# Side-chain replacements in a minibinder against a gammaproteobacterial thioredoxin reductase

Target sequence: MRPERRNAVKLLILFDIGGSMDAHVKVCEELFSACKTEFKHLEYFYFHNFIYESVWKNNFRRMSERTATLDVLHKYGADYKVVFVGDAAMAPYEVTQPGGSVEHWNEEAGYVWMQRFMEKYKKLIWINPYPKDTWGYTTSTGIIRELVEDRMYR

Starting binder sequence: SELRRLLAFLDRFRSRTRRERRAVRRSPNGSAREDRDLEAIDGFLTDLIAWLAVQDPGLADYYRRIRNQ

Backbone model:
């Protein structure tokens, strides 16, 4: 009988933390802190609005506590399942432009970072927890849906 | 299996979210904002559970059916 480790769950979750997502952050912290010792290949990080050069393990997002997004891409193999969680609602330049991040300067546009994730991980989705009939009101949601090949779900 | 354990863990949190939402909806002082937030959390957990369960076809049918109840 083969060892059970070959069937281990490998899950990477990236949470948008901003305004409307605060309730999700509290639940996610409670959920994943409670289960992280039991699920050794389950990991989570936070980002603000979109993905850039830095992610964080907590919602304070201090630069001294950042994890480089390149380190995340290096550390977690292509067999990980990746889930982005966020309302995908922001100014389009936050996705399309260097320097578009409202919180920290980003050297590369957010879409470049998303393309790197899409290129590496075959099982990747974006979960938008708000009703799908609201997605048409926001240009950035359409751009992000295209970036993730319409793998956005409610 | 590890997947089944994770799904059970996630489902316990979803059940707690649903109980908390019922309490908010019953309360005279229940917040519409809190109700919407709890609904969004339930939606997130439901979609995450469903997507993970597809990795085990026997579980995918089971969780799909109970999600729609």
């Amino acid at each position: 009988m083969r060892p059970e480790r070959r069937n281990a769950v490998k899950l990477l979750i990236l949470f948008d933390i901003g305004g409307s997502m605060d309730a999700h952050v509290k639940v996610c912290e409670e959920l994943f802190s409670a289960c992280k010792t039991e699920f050794k290949h389950l990991e989570y990080f936070y980002f603000h609005n979109f993905i850039y050069e830095s992610v964080w393990k907590n919602n304070f997002r201090r630069m001294s506590e950042r994890t480089a997004t390149l380190d995340v891409l290096h550390k977690y193999g292509a067999d990980y399942k990746v889930v982005f969680v966020g309302d995908a609602a922001m100014a389009p330049y936050e996705v399309t432009q260097p320097g578009g991040s409202v919180e920290h300067w980003n050297e590369e546009a957010g879409y470049v970072w998303m393309q790197r994730f899409m290129e590496k991980y075959k099982k990747l989705i974006w979960i938008n927890p708000y009703p799908k009939d609201t997605w048409g009101y926001t240009t950035s949601t359409g751009i992000i849906r295209e970036l993730v090949e319409d793998r956005m779900y409610r | 299996s590890e997947l089944r354990r994770l799904l059970a863990f996630l489902d316990r949190f979803r059940s707690r979210t649903r109980r908390e939402r019922r309490a908010v909806r019953r309360s005279p002082n229940g917040s519409a904002r809190e109700d919407r937030d709890l609904e969004a959390i339930d939606g997130f957990l439901t979609d995450l559970i469903a997507w993970l369960a597809v990795q085990d076809p026997g579980l995918a049918d089971y969780y799909r059916r109970i999600r729609n109840q």

The 69-residue binder lays two helices against a largely hydrophobic site. The first covers target Val9, Leu31, Cys35 and Phe39, with salt bridges to target Glu30 and Glu38. The second runs from target Ala23 and His24 across the strand residues Leu11, Val83, Val85, Ile125 and Ile127, bordered by target Lys81, Lys123 and Arg154. All structures here are computer models, and the effects on binding are predicted from them rather than measured. Each mutant is built on, and compared with, the best design so far.

1. The mutant p.Glu2Met + p.Phe44Glu is a far poorer predicted binder and cannot be placed reliably. Binder Glu2, in the first helix, hydrogen-bonds to the backbone of target Val9, while binder Phe44, in the second, meets target Phe15, Val85 and Ile127. Methionine cannot make that side-chain bond, and glutamate brings charge to a hydrophobic patch, so either could be responsible.

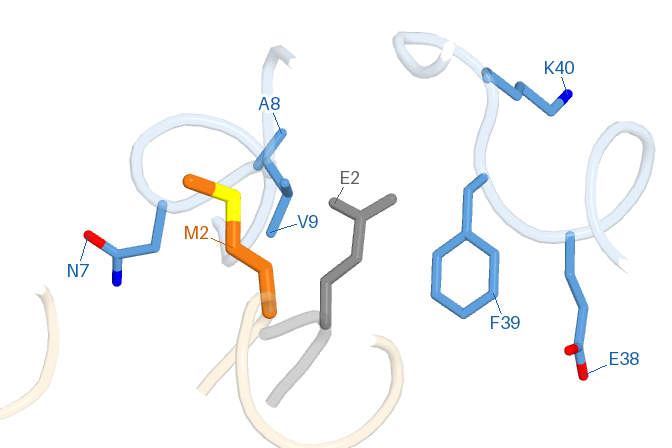
The p.Glu2Met replacement, overlaid on the earlier pose near target Val9 and Phe39, with the old side chain gray, the new one orange and target residues blue. Here and below, any dashes link polar atoms that lie close in one sampled model; the text counts only contacts that most of the models share.

2. With p.Leu52Gln, the predicted effect is strongly negative, and the binding position becomes uncertain. Binder Leu52, late in the second helix, rests against target Leu11. A polar amide probably cannot stand in for leucine in this nonpolar pairing.

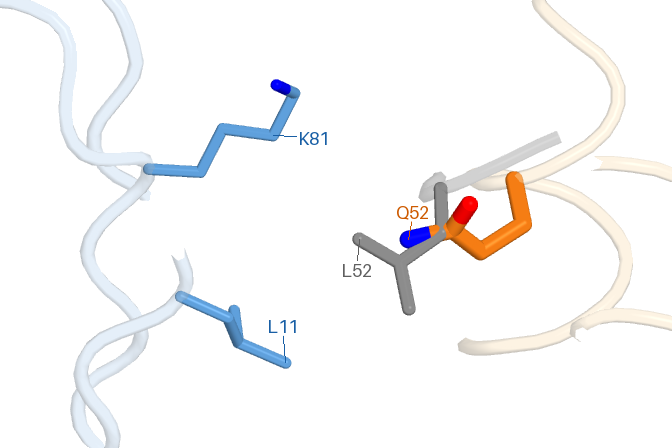
The p.Leu52Gln replacement, overlaid on the earlier pose near target Leu11 and Lys81.

3. The replacement p.Leu6Asp underperforms badly in silico, yielding no dependable pose. Binder Leu6 sits among target Val9, Phe39 and Leu42, where a short, charged side chain would likely shed water without finding a partner.

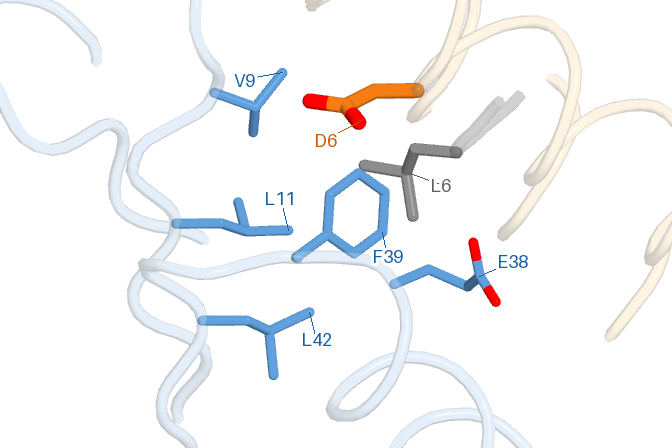
The p.Leu6Asp replacement beside target Val9, Phe39 and Leu42.

4. Combining p.Asp11Glu + p.Trp51Phe gives a better predicted binder, and both are carried forward. Binder position 11 has no stable contact before or after. Binder Phe51 keeps tryptophan's contacts with target Lys81, Val83, Lys123 and Ile125, and binder Leu48 now reaches target Leu11. The smaller ring may let the helix settle more snugly, although neither replacement is tested alone.

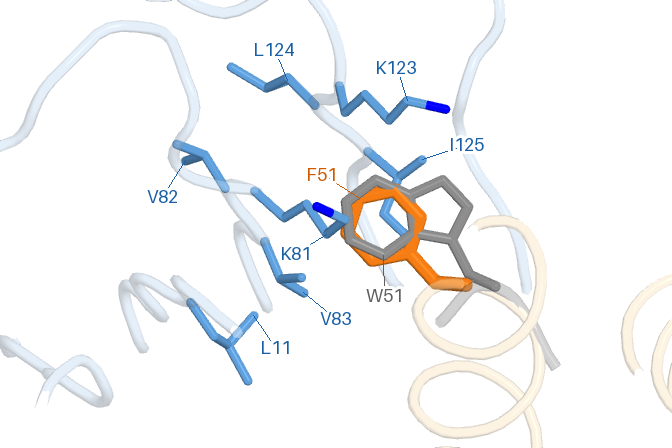
The p.Trp51Phe replacement among target Lys81, Val83, Lys123 and Ile125.

5. For p.Glu2Ile + p.Phe51Tyr, the predicted effect is sharply negative, with no trustworthy placement. Isoleucine cannot reproduce the hydrogen bond to target Val9, and tyrosine adds a hydroxyl that may be hard to accommodate near target Val83 and Ile125. Their contributions cannot be separated.

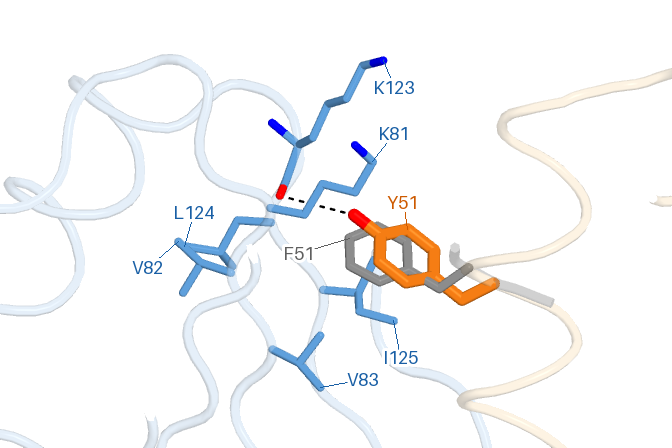
The p.Phe51Tyr replacement beside target Val83, Lys123 and Ile125.

6. The pair p.Asp37Trp + p.Arg67Val underperforms in silico. Binder Trp37, in the second helix, touches only target Ala23, as aspartate does, and position 67, in the binder's tail, makes no lasting contact either way. Binder Gln55 even gains a hydrogen bond to target Lys123, so the contacts do not explain the decline.

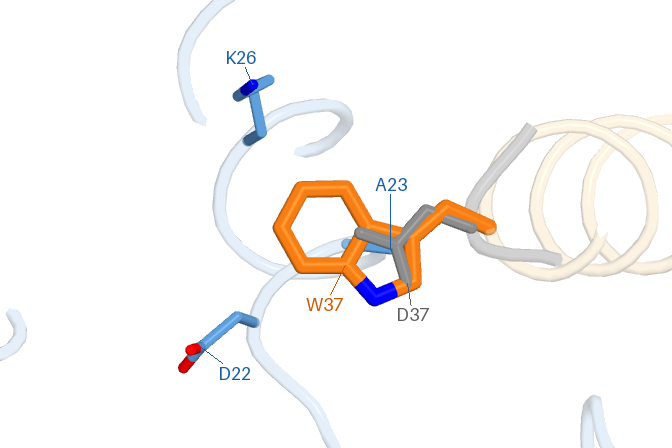
The p.Asp37Trp replacement beside target Asp22, Ala23 and Lys26.

7. Introducing p.Leu52Tyr produces a much poorer predicted binder whose pose is unresolved. Tyrosine offers ample nonpolar surface, but its long, rigid, hydroxyl-tipped ring may not fit where leucine meets target Leu11.

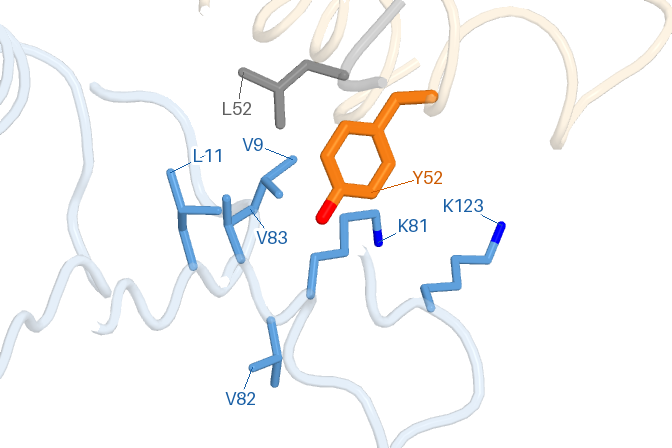
The p.Leu52Tyr replacement near target Val9, Leu11 and Lys81.

8. The predicted effect of p.Leu6Phe + p.Arg16His is negative. Binder Phe6 retains leucine's partners and adds target Leu11, but binder Phe44 loses target Phe15. In the first helix, binder His16 gives up arginine's salt bridge to target Glu30. Crowding by the ring or the missing charge pair could account for the result.

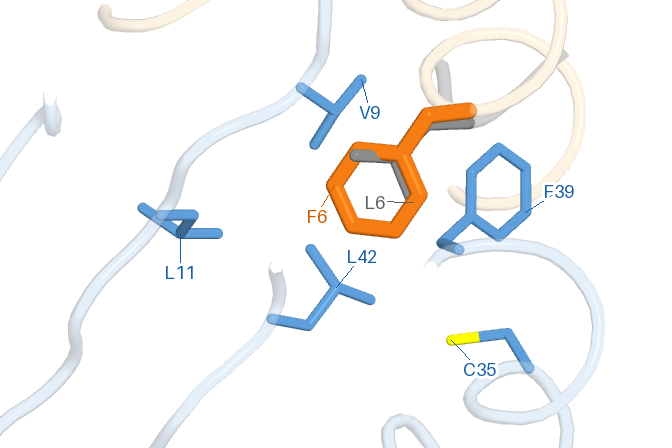
The p.Leu6Phe replacement among target Val9, Leu11, Phe39 and Leu42.

9. In silico, p.Phe13Tyr + p.Leu52Gly underperforms severely and finds no convincing pose. Tyrosine adds a hydroxyl to the first-helix ring lying against target Glu30 and Leu31. Glycine removes the side chain that meets target Leu11 and tends to destabilize helices. The earlier mutants at position 52 make glycine the likelier cause, without proving it.

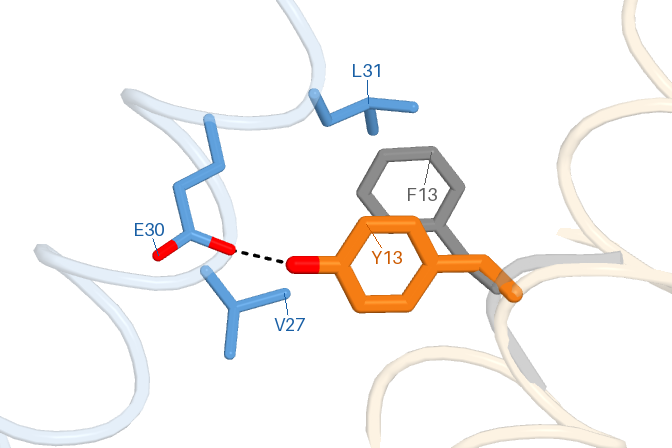
The p.Phe13Tyr replacement beside target Val27, Glu30 and Leu31.

10. The mutant p.Phe51Glu + p.Arg67Trp is a far poorer predicted binder, again without a reliable placement. Binder Arg67 has no regular partner to lose, so suspicion falls on position 51. Despite the nearby target lysines, glutamate probably makes a poor cover for target Val83 and Ile125.

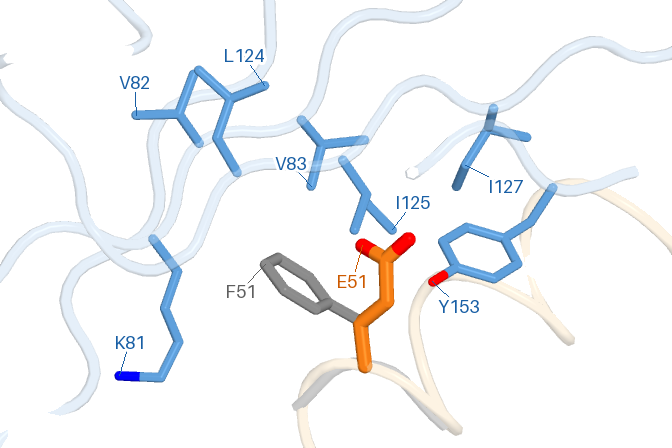
The p.Phe51Glu replacement, overlaid on the earlier pose near target Lys81, Val83 and Ile125.

11. With p.Val54Ala, the predicted effect is positive, and the replacement is kept. Neither residue at this second-helix position contacts the target consistently. The gain may be indirect, since alanine favors a helix more than branched valine does.

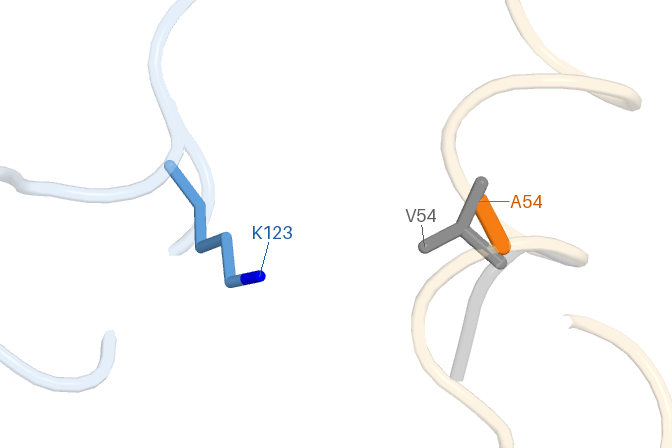
The p.Val54Ala replacement near target Lys123.

12. The replacement p.Asp47Tyr makes a much poorer predicted binder. Binder Asp47, midway along the second helix, touches target Ile127 and Tyr153 and hydrogen-bonds to the backbone of target Arg154. Tyrosine loses that bond while spreading across all three residues and target Ile125. Broader contact brings no benefit, perhaps because the ring is too bulky.

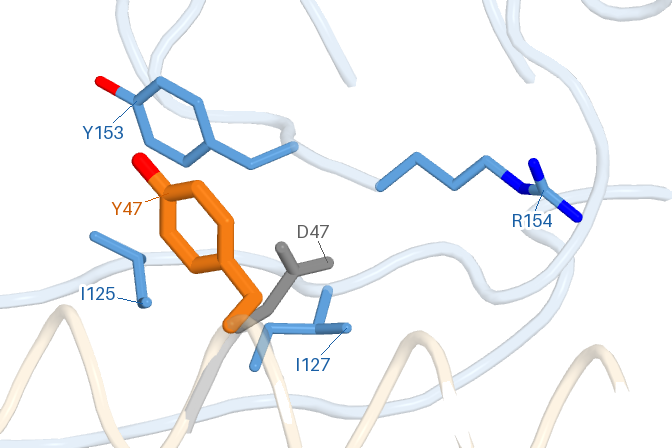
The p.Asp47Tyr replacement among target Ile125, Ile127, Tyr153 and Arg154.

13. On its own, p.Glu2Leu underperforms heavily in silico. Binder Leu2 keeps target Phe39 but loses target Ala8 and Val9, including the backbone hydrogen bond. This suggests that glutamate anchors the start of the helix through a polar interaction that hydrophobic surface cannot replace.

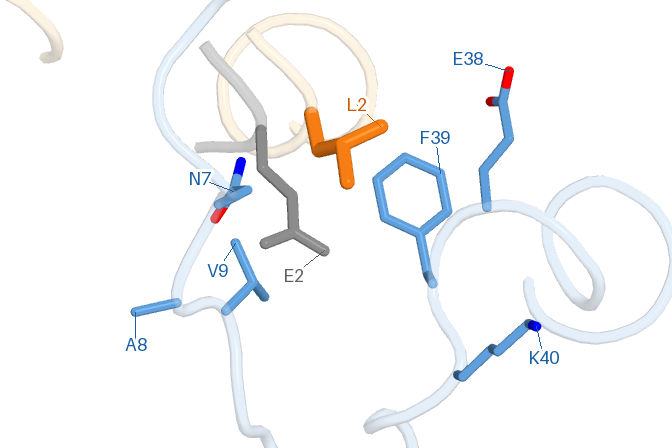
The p.Glu2Leu replacement beside target Ala8, Val9 and Phe39.

14. Together, p.Phe13Asn + p.Asp37Leu outperform the best design so far in silico, and both are retained. Binder Asn13 keeps target Leu31 but releases target Val27 and Glu30, while binder Leu37 adds target His24 to its contact with Ala23. Binder Leu10 moves from target Leu31 to Phe32, and binder Glu39 and Ala40 gain target Arg154 and Pro129, respectively. Binder Phe9 loses target Ala34, and the salt bridge to target Glu30 disappears, so it is evidently dispensable here. The helices may seat better overall, but the credit cannot be divided.

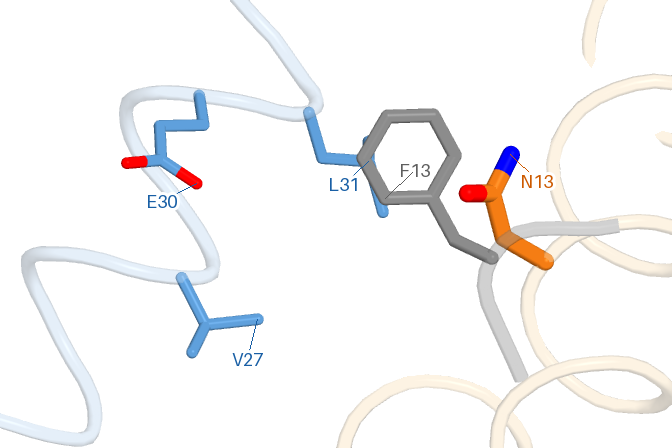
The p.Phe13Asn replacement beside target Val27, Glu30 and Leu31.

15. The mutant p.Glu2Gln + p.Ile41Arg is a poorer predicted binder. Binder Gln2 still touches target Val9 and Phe39 but lacks the hydrogen bond, for which a carboxylate is the stronger acceptor. In the second helix, binder Arg41 keeps target Val27 and loses His24. Binder Leu6, Leu37 and Leu48 also lose contacts, suggesting that both helices loosen.

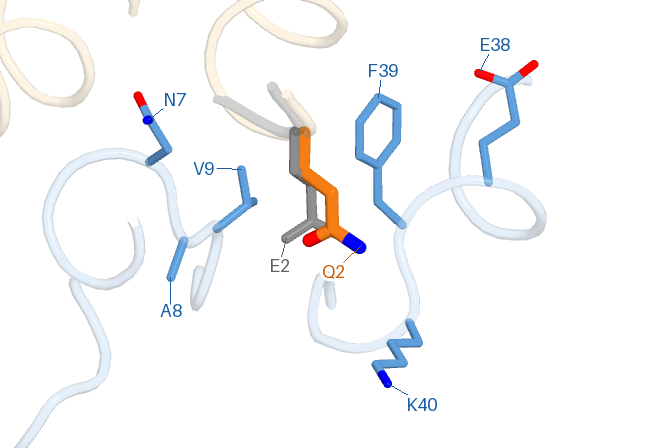
The p.Glu2Gln replacement beside target Val9 and Phe39.

16. For p.Asp47Val, the predicted effect is positive, and valine is carried forward. It maintains contact with target Ile127 and Tyr153 without the hydrogen bond to target Arg154. A compact nonpolar group seems to suit these neighbors better than a charge. Since valine and tyrosine both forfeit the bond, tyrosine's problem is more plausibly its size.

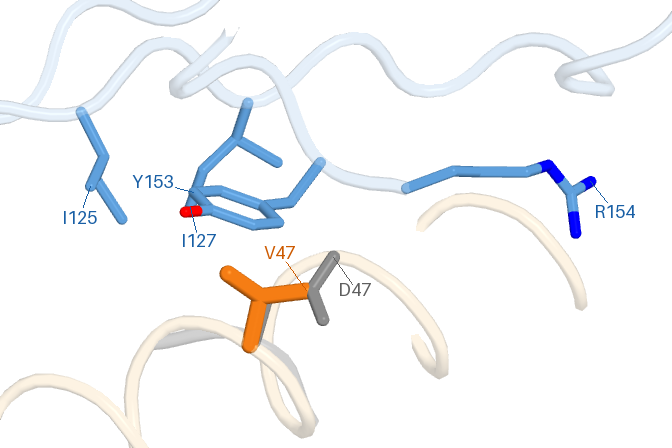
The p.Asp47Val replacement beside target Ile127, Tyr153 and Arg154.

17. The combination p.Glu2Ser + p.Asn13Phe underperforms in silico. Binder Ser2 only grazes target Asn7, Val9 and Phe39, apparently too short for the backbone hydrogen bond. The restored binder Phe13 regains target Val27. Elsewhere, binder Leu48 loses target Leu11, and binder Gln55 trades a hydrogen bond to target Ala8 for one to Lys123. Losing glutamate is a plausible cause, though it is not isolated.

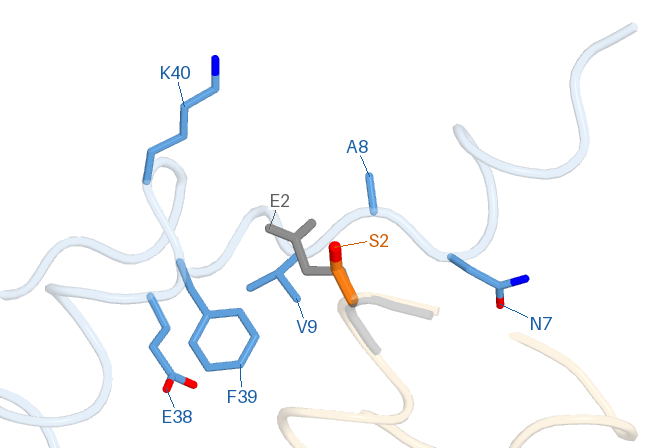
The p.Glu2Ser replacement near target Asn7, Val9 and Phe39.

18. In this newer background, p.Leu52Tyr is again a far poorer predicted binder. Binder Tyr52 meets target Lys81 instead of Leu11, and the pose shifts. Binder Leu3 loses target Asn7 and Val9, and binder Leu6 loses target Leu42. New contacts, including a salt bridge from binder Arg33 to target Glu30, do not compensate. The ring appears to push the binder out of place.

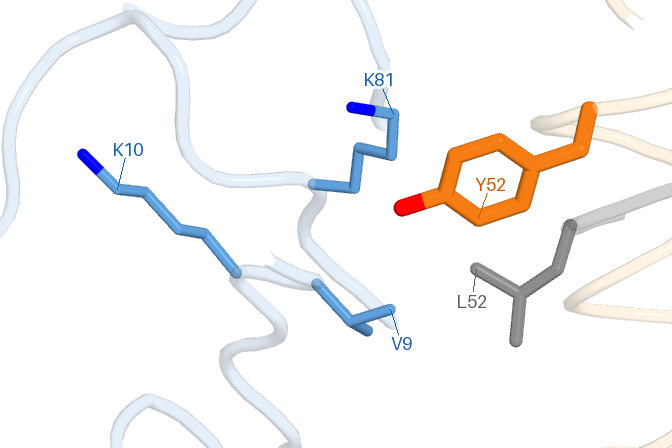
The p.Leu52Tyr replacement, with the previous binder overlaid on the new pose near target Val9, Lys10 and Lys81.

The best design overall is mutant 16, which carries p.Asp11Glu + p.Phe13Asn + p.Asp37Leu + p.Asp47Val + p.Trp51Phe + p.Val54Ala. It is a far better predicted binder than the starting design, with a confidently modelled interface.

Final binder sequence: SELRRLLAFLERNRSRTRRERRAVRRSPNGSAREDRLLEAIDGFLTVLIAFLAAQDPGLADYYRRIRNQ

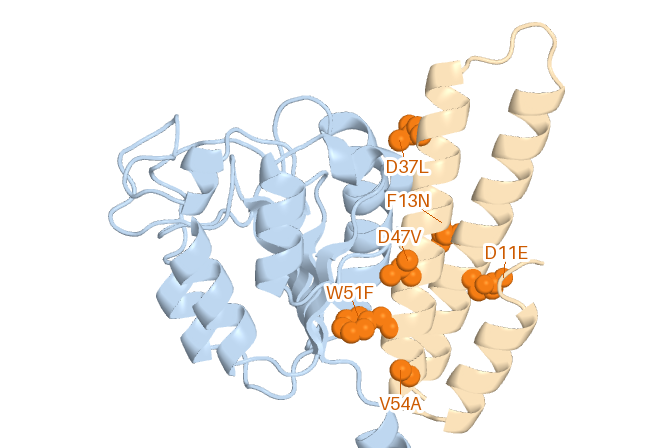
The final complex, with the target pale blue, the binder pale orange and side chains that differ from the start as orange spheres.

For this target, the predictions favor a closely fitted hydrophobic face with a polar anchor at one end. The anchor is binder Glu2, bonded to the backbone of target Val9; every mutant lacking it fares worse, although only leucine is tested alone. The face needs leucine at binder position 6, against target Val9, Phe39 and Leu42, and at 52, against target Leu11. It prefers compact valine at 47, beside target Ile127 and Tyr153.

Evidence from paired replacements also supports phenylalanine at binder position 51, over target Val83 and Ile125, and at 44, among target Phe32, Val85 and Ile127. It likewise favors binder Leu37 and Ile41 near target His24, with the smaller Asn13 beside target Leu31. Just off the interface, alanine is preferred at binder position 54. The predictions argue against charges within the hydrophobic face, a polar side chain at 52, and tyrosine at 47 or 52, where fit appears to matter more than added surface.